Mutations in a minibinder against a Sphingomonadaceae ABC transporter

The binder covers a surface made mostly of loops and short strands on an ABC transporter protein from Sphingomonadaceae. The site combines a proline-rich loop, a hydrophobic patch on the strands, and several polar and charged side chains.

The target sequence, which may represent a single domain, is: MTAKFATLLARTALIGAASLSLAGCISFGPKPPPTLMSLHAITPVAAGAVRTSDDAHAVNVMMPSAPPTLVTQRVMVQAGPNSIAYLKDALWAATPAVLMRGLLAETIEAKTGRFVPETRFTGIQPDLRLSGSLVAFGLDGPGKAVIVTYDGNIARSGSDRIETRRFTARVPVSSEEPQIVGMALDQAANQVAGEVADWIGSH

The 71-residue starting binder is: SPKYITEEQVEEEHERNKRELEEIYKAKVAELKRRGGDYAEMIRKLKEYLEEYKKTDNVEYREAFLKLVAQ

Predicted structure:
């Protein structure tokens, strides 16, 4: 009697332990990392160039403001007149405002020769300031094109005058594939950045 | 077309990713405690990346988290 009960309890314990082990077999494998897109300056700062600057030969490029629909790493789509959506499986490496500020800074520096300090740089106070808004940065679904629109403002230290200008570029797309849309947005963003740099250069 | 995702679906994906990363974090911490040794700095970084991802939905923090988990 006692030996049969001990054997039964031992078998029950072994079966119970095996069942708990099987129940704990939940796979938590990481998903493949998403392909991240970025903006690349078509007019880059040349490697090896040594430059010196001061307040009069620099420009402060502020982070663009953006609407809530662009405060995302996803690609915004105007799906219809009153309909906003996002591309599935398409991600920027940073938000559009961050990427656009970086593209503007590099393009302005390359085209004008003005130093563009980082946003947290404290070693210089540029006399010229570019501020602005990223109004559009995405796909026009019905129009089969991407749009980049940037509203820029130029101000100088010691002046109460502000010069403003809207820049826009529209690039057609052959499809809504993430790579095609991303390359078209990079092209449109570079067209805007080049025009902003030319505008800065005339000051 | 199934090529678009709505704002609501973006939020749902973020919530799902938060829960997934929280589960991975708990499992990794339990694994590190079973190993023994000093993993305090790794656990601190894992928590930091998780909390930044939860706050910002920034994919860089999710990728940094998963890369660190794989070590």
């Amino acid at each position: 009697m006692t030996a049969k009960f001990a054997t039964l309890l031992a078998r029950t314990a072994l079966i119970g332990a095996a069942s708990l082990s099987l129940a704990g077999c939940i796979s938590f494998g990481p998903k493949p990392p998403p392909t991240l897109m970025s903006l690349h300056a078509i007019t880059p700062v040349a490697a090896g160039a040594v430059r010196t600057s001061d307040d009069a030969h620099a420009v402060n490029v502020m982070m663009p403001s953006a609407p809530p629909t662009l405060v995302t790493q996803r690609v915004m789509v105007q799906a219809g007149p009153n309909s906003i959506a996002y591309l599935k499986d398409a991600l920027w490496a940073a938000t559009p405002a961050v990427l656009m500020r970086g593209l503007l800074a590099e393009t302005i520096e390359a085209k004008t020769g003005r130093f563009v300090p980082e946003t947290r740089f404290t070693g210089i106070q540029p006399d010229l300031r570019l501020s602005g808004s990223l109004v559009a940065f995405g796909l026009d679904g019905p129009g089969k094109a991407v749009i980049v629109t940037y509203d820029g403002n130029i101000a100088r230290s010691g002046s109460d005058r502000i010069e403003t200008r809207r820049f826009t570029a529209r690039v057609p797309v052959s499809s809504e594939e993430p790579q095609i849309v991303g390359m078209a947005l990079d092209q449109a963003a570079n067209q805007v950045a080049g025009e902003v740099a030319d505008w800065i250069g005339s000051h | 077309s199934p090529k678009y995702i709505t704002e609501e679906q973006v939020e749902e994906e973020h919530e799902r990713n938060k829960r997934e990363l929280e589960e991975i974090y708990k499992a990794k911490v339990a694994e590190l405690k079973r190993r023994g040794g000093d993993y305090a700095e790794m656990i601190r970084k894992l928590k930091e990346y998780l909390e930044e991802y939860k706050k910002t939905d920034n994919v860089e923090y999710r990728e940094a988290f998963l890369k660190l988990v794989a070590q």

In the starting design, binder K3 and I5 form backbone hydrogen bonds with target K88 and Y86, and binder Y4 lies on the hydrophobic patch. The binder's first helix meets target R74, and its third helix meets target L36 and Q73. All structures and changes in binding described here are computed, not measured. Mutations always refer to the binder, and each variant is made from, and compared with, the best design so far.

1. N58D replaces a loop asparagine that only grazes target Q73. With this mutation, the binder is predicted to hold the target less firmly, and the starting design stands. The variant cannot be placed reliably on the target, so its contacts offer no explanation.

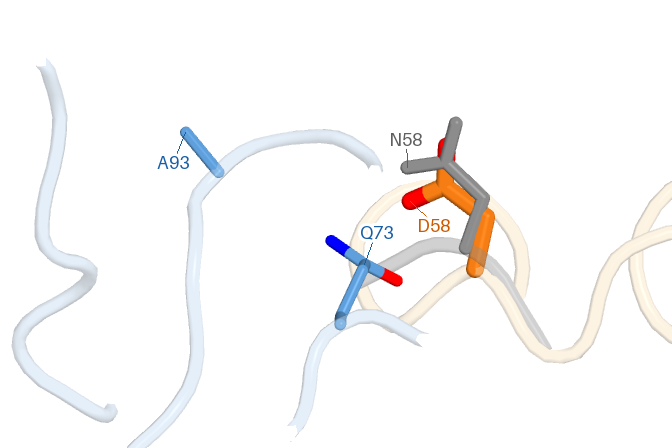
N58D is shown near target Q73 and A93, with the old side chain in gray, the new one in orange and target residues in blue. Here and below, any dashes link polar atoms that lie close in one sampled model; the text counts only contacts that most of the models share.

2. I5V+V59S alters a loop isoleucine resting on target Y86 and K88 and a third-helix valine resting on target L36 and Q73. The binder bearing both is expected to stick less well than the starting design and is set aside. Its bound position is uncertain. Both mutations remove nonpolar surface, and either could be responsible.

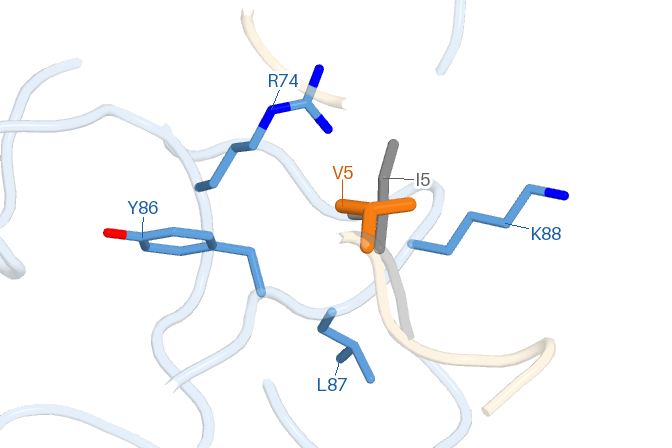
I5V is shown with target R74, Y86, L87 and K88.

3. I5Q+E63L changes the same isoleucine and a third-helix glutamate that brushes target P33, P34 and L36. When the pair is modeled, the complex is stabilized, and both mutations are carried forward. Binder Q5 keeps the old contacts and adds a hydrogen bond to target R74, which also gains a salt bridge from binder D57. Binder L63 settles against target P33. The added polar bonds, the better match of leucine to proline, or both may account for the gain.

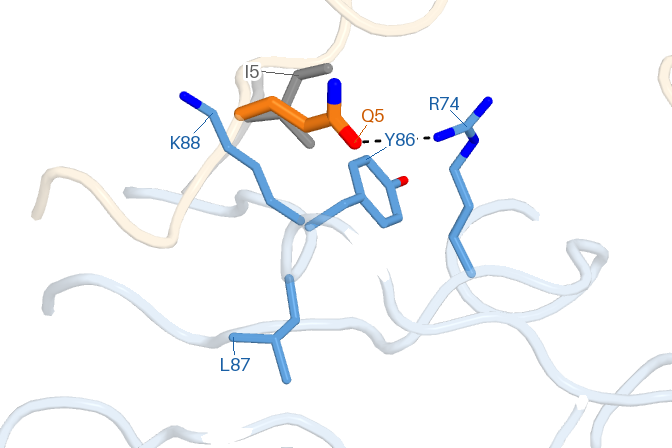
I5Q is shown with target R74, Y86, L87 and K88.

4. I24V+L66Y alters residues in the first and third helices, neither in steady contact with the target. The computed effect is neutral for binding, and the pair is not kept. Neither replacement makes a lasting contact, which probably explains the indifference.

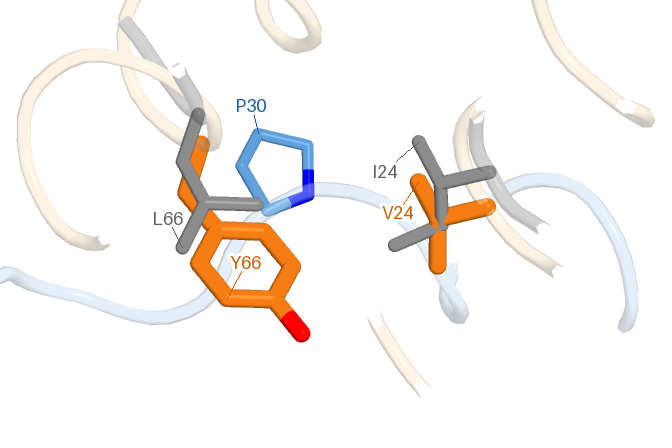
I24V+L66Y is shown with target P30.

5. I24Y+E60V changes I24 again, along with a third-helix glutamate that skims target Q73 and A93. Predicted binding is enhanced, and this becomes the best design so far. Binder Y24 lies against target P30 and hydrogen-bonds to the backbone of target G29, while binder V60 remains peripheral. Binder N58 gains a hydrogen bond to target Q73, and binder D57 loses its salt bridge. Tyrosine's reach and hydroxyl plausibly suit this loop, but removing the glutamate may also help.

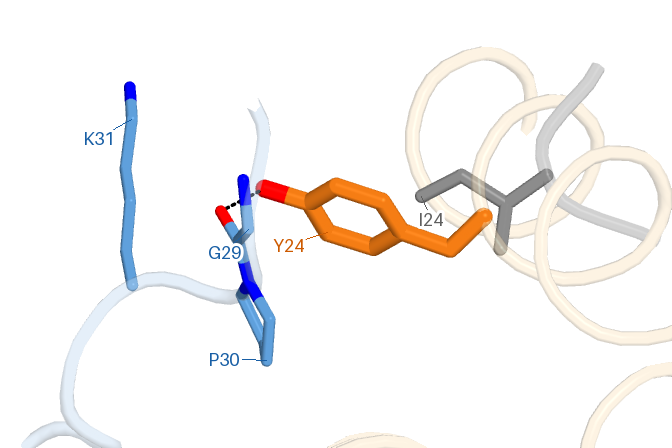
I24Y is shown with target G29, P30 and K31.

6. E7N+V10A affects the first helix, where E7 hardly meets target Y86 and V10 lies against target R74 and Y86. With these mutations, the modeled binder holds less firmly, and neither is retained. Binder N7 now contacts target Y86, whereas binder A10 loses that ring but keeps target R74, adding a backbone hydrogen bond. Alanine may be too small to span both residues.

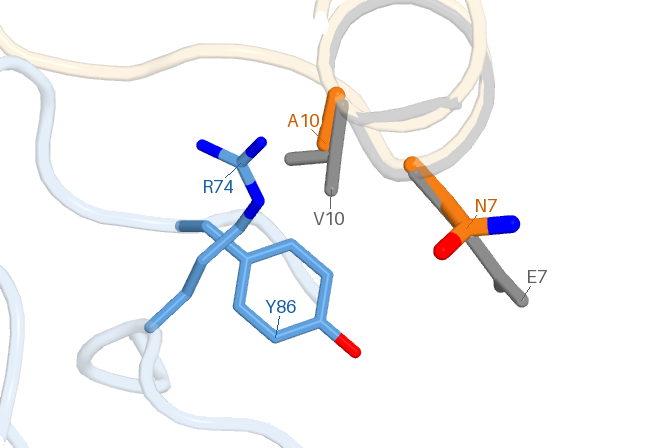
E7N+V10A is shown with target R74 and Y86, the old binder laid onto the new pose.

7. V59M+V60E changes adjacent third-helix valines. The first contacts target L36 and L91 and has a backbone hydrogen bond to target Q73, while the second grazes target Q73 and A93. This binder is predicted to stick less well than the best design so far and is dropped. Binder M59 preserves its predecessor's contacts and E60 reaches target L36, but binder N58 loses its hydrogen bond. Placing a charge against leucine may be part of the cost.

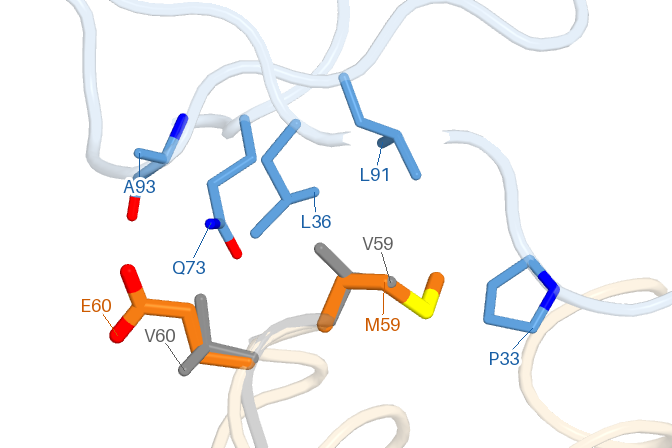
V59M+V60E is shown with target P33, L36, Q73, L91 and A93, the old binder laid onto the new pose.

8. E13F replaces the first-helix glutamate that forms a salt bridge with target R74. The modeled complex is destabilized, so the glutamate stays. Phenylalanine does lie against the arginine, but this apparently cannot make up for the lost pairing of charges.

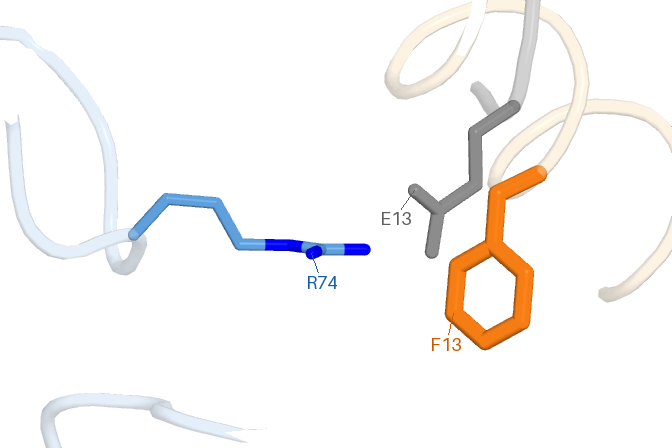
E13F is shown with target R74.

9. Y4V replaces the loop tyrosine that contacts target V77, A79, A85, L87 and E176 and hydrogen-bonds to the last of these. The predicted effect is strongly unfavorable, and the tyrosine is retained. Valine reaches only target V77 and A85. Although binder S1 picks up a hydrogen bond to target E176, uncovering much of the hydrophobic patch probably costs far more.

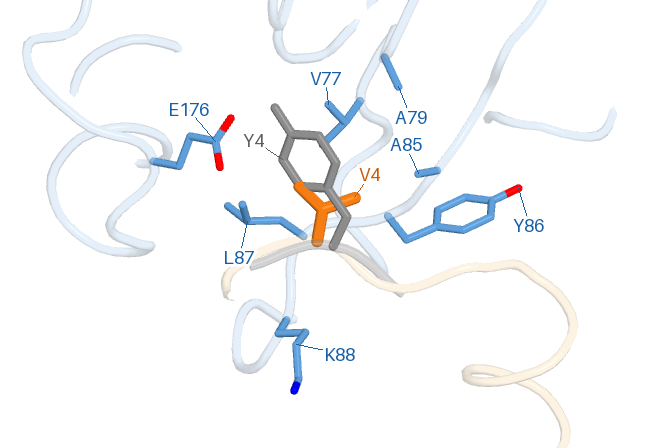
Y4V is shown with target V77, A79, A85, Y86, L87, K88 and E176.

10. N58S+L66F changes the loop asparagine bonded to target Q73 and a third-helix leucine just within reach of target P30. Computed binding is impaired, and the pair is discarded. Binder S58 keeps the hydrogen bond, binder F66 rests on target P30, and binder D57 regains its salt bridge to target R74. These contacts do not explain the decline.

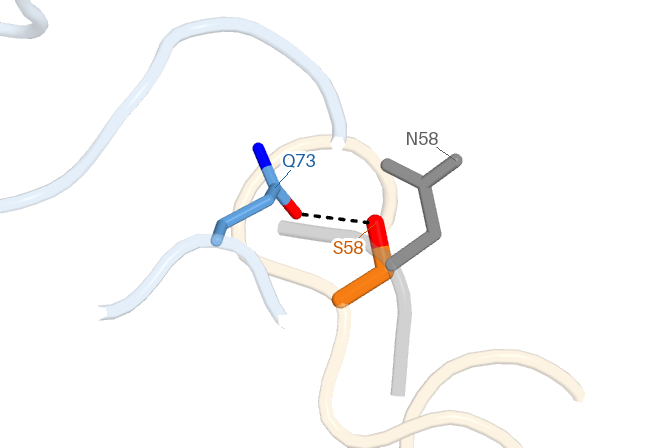
N58S is shown with target Q73.

11. L63V shortens the third-helix leucine lying on target P33 and L36. With this single mutation, the binder is predicted to hold the target far more firmly and becomes the best design so far. Valine contacts target P34 as well as P33 and L36. Binder E20 gains a salt bridge to target K31, binder Y24 bonds to that lysine's backbone, and binder L66 meets target P33. The smaller side chain seems to let both helices fit more closely against the proline-rich loop.

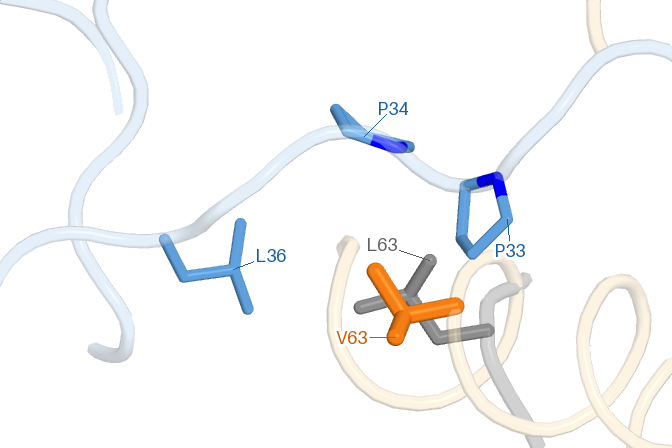
L63V is shown with target P33, P34 and L36.

12. Q5N+N58I alters two loop residues. The glutamine bonds to target R74 and the Y86 backbone and leans on target K88, while the asparagine bonds to target Q73. The variant is expected to stick far less well than the best design so far and is rejected. No reliable bound structure emerges. Asparagine has less reach than glutamine, and an isoleucine side chain cannot hydrogen-bond, but either explanation is conjecture.

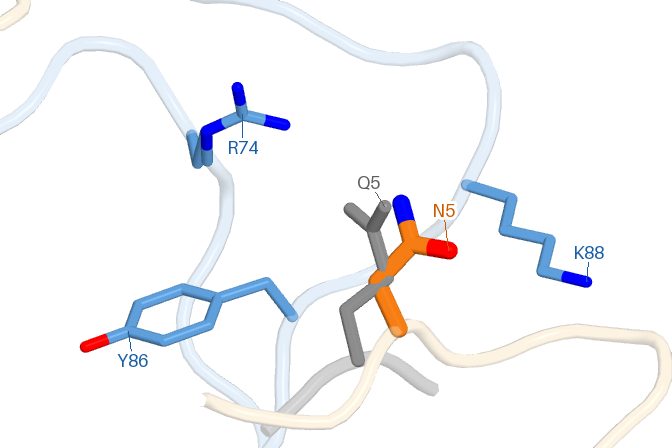
Q5N is shown with target R74, Y86 and K88.

13. V59Q+V60D replaces V59, now against target L36 and Q73, and V60, at the fringe of target L36, Q73 and A93. When the pair is modeled, the complex is destabilized, and both valines stay. Binder Q59 keeps its contacts with target Q73 but exchanges target L36 for L91. Binder D60 gains a hydrogen bond to target Q73 as binder N58 loses its own. The likely balance is poorer cover of the target leucine with no net polar gain.

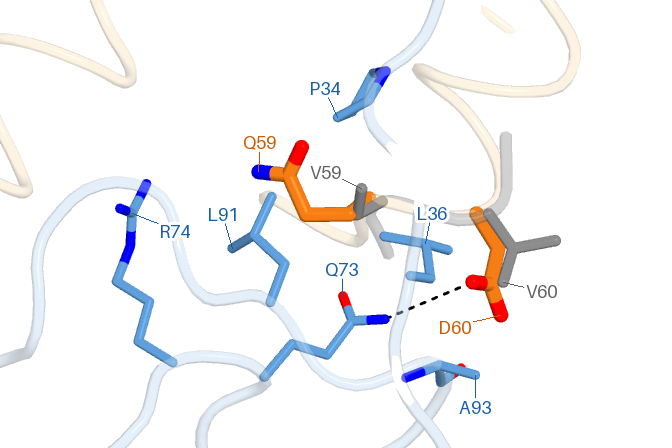
V59Q+V60D is shown with target P34, L36, Q73, R74, L91 and A93.

14. Y24E+V60S replaces the tyrosine engaging target P30 and the K31 backbone, together with the peripheral V60. The computed effect is unfavorable, and the pair is not adopted. Binder S60 bonds to the backbone of target A93, but binder E24 has no lasting contact and binder V59 leaves target L36. Lost packing at either location could explain the result.

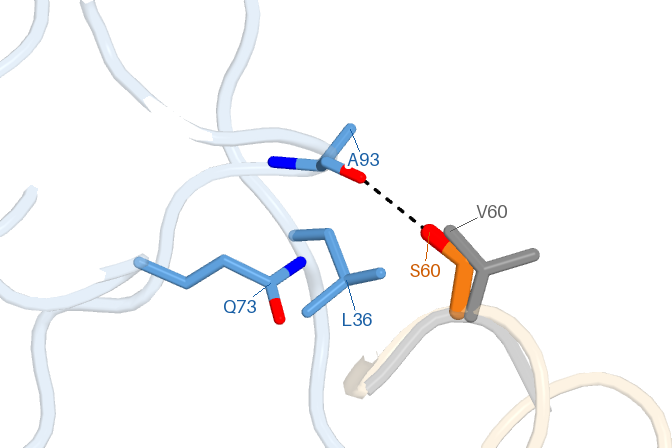
V60S is shown with target L36, Q73 and A93.

15. Q5M+E20D changes the glutamine engaging target R74, Y86 and K88 and the first-helix glutamate that lies along target K31 in a salt bridge. No net effect on binding is predicted, and the best design so far stands. Binder M5 loses only the bond to target R74, binder D20 keeps the salt bridge, and binder K3 slips off target E176. The glutamine's side-chain hydrogen bond therefore appears dispensable here.

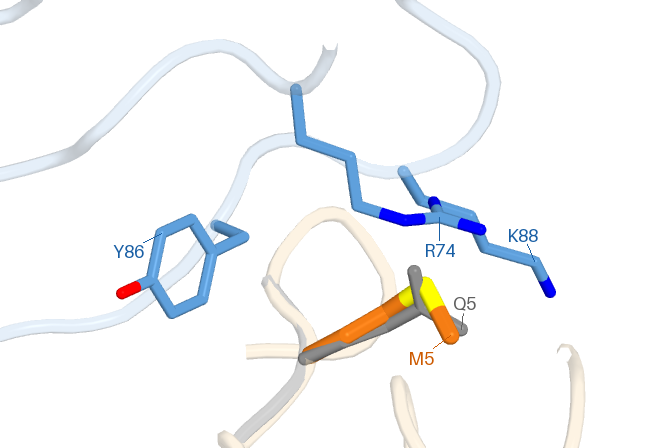
Q5M is shown with target R74, Y86 and K88.

16. E20D alone shortens the glutamate paired with target K31. With aspartate, the binder is predicted to hold just as firmly, and the mutation is not carried forward. The salt bridge survives, though packing against the lysine is lost, as is that of binder V63 on target P33. Charge may matter more than length at this position.

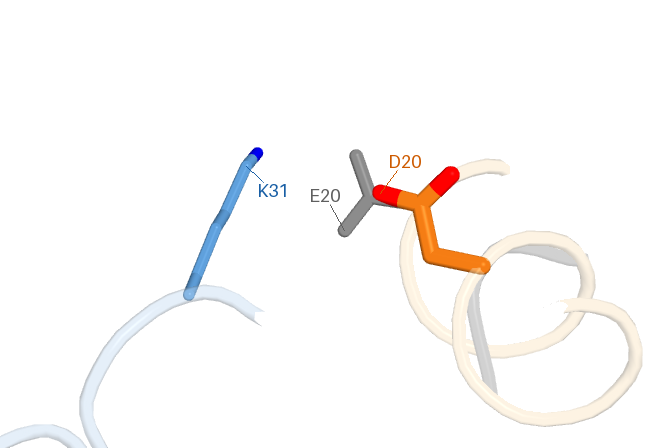
E20D is shown with target K31.

17. P2Q+V69I changes a loop proline that grazes target K88 and a third-helix valine resting on target P30. The variant is expected to stick about as well as the best design so far, which is retained. Both replacements repeat the old contacts, probably explaining the tie, although binder K3 no longer rests on target E176.

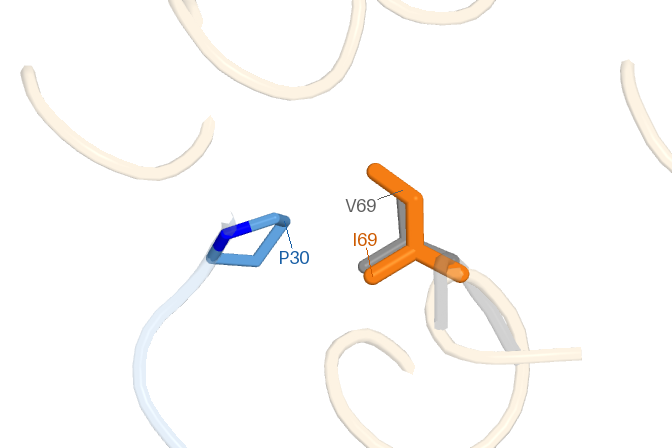
V69I is shown with target P30.

18. N58D+R62Q alters the asparagine bonded to target Q73 and a third-helix arginine that brushes target P34. The modeled complex is about as stable as before, and the pair is not kept. Binder D58 maintains the hydrogen bond, and binder Q62 settles on target P34. Since N58D alone lowers predicted binding in variant 1, its effect seems to depend on context, whether R62Q or the mutations adopted in between.

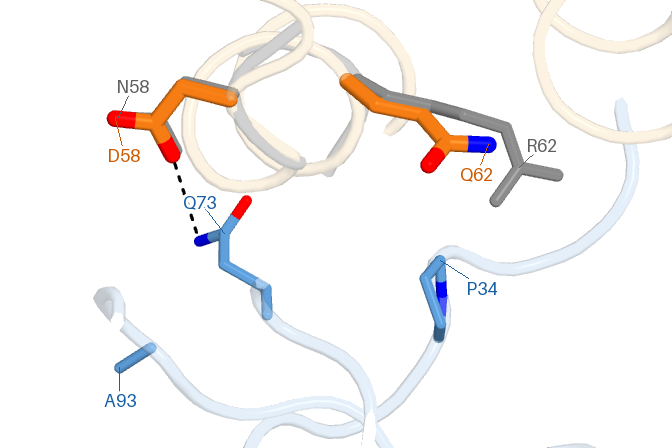
N58D+R62Q is shown with target P34, Q73 and A93.

The best design overall is variant 11, which differs from the start by I5Q+I24Y+E60V+E63V. It is predicted to bind far better than the starting design, and its interface is modeled with confidence.

Its sequence is: SPKYQTEEQVEEEHERNKRELEEYYKAKVAELKRRGGDYAEMIRKLKEYLEEYKKTDNVVYRVAFLKLVAQ

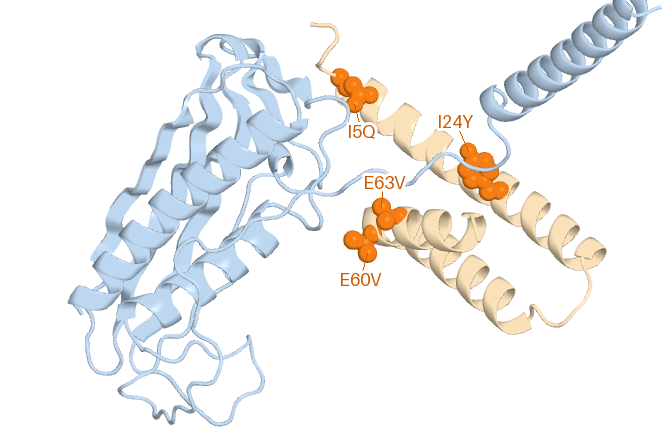
The whole final complex is shown with the target in pale blue, the binder in pale orange and the side chains that differ from the start as orange spheres.

At the target's strands, the predictions favor a binder loop that pairs with the backbone of target Y86 and K88 and lays a tyrosine at position 4 across the hydrophobic patch. Position 5 appears to accept glutamine or methionine, whereas the shorter valine and asparagine occur only in double mutants that fare worse. Target R74 is best served by glutamate at binder position 13, probably supported by valine at 10.

At the proline-rich loop, the predictions favor a compact nonpolar residue at binder position 63, where valine far outperforms leucine. They also favor tyrosine at 24 against target P30, and accept either acidic residue at 20 opposite target K31. Near target L36 and Q73, the preferred arrangement is asparagine at 58 with valines at 59 and 60, although the evidence at 24, 59 and 60 comes only from paired mutations. The changes to avoid are shrinking the tyrosine at 4, giving up the salt bridge at 13 and, more tentatively, placing polar or charged side chains at 59 and 60.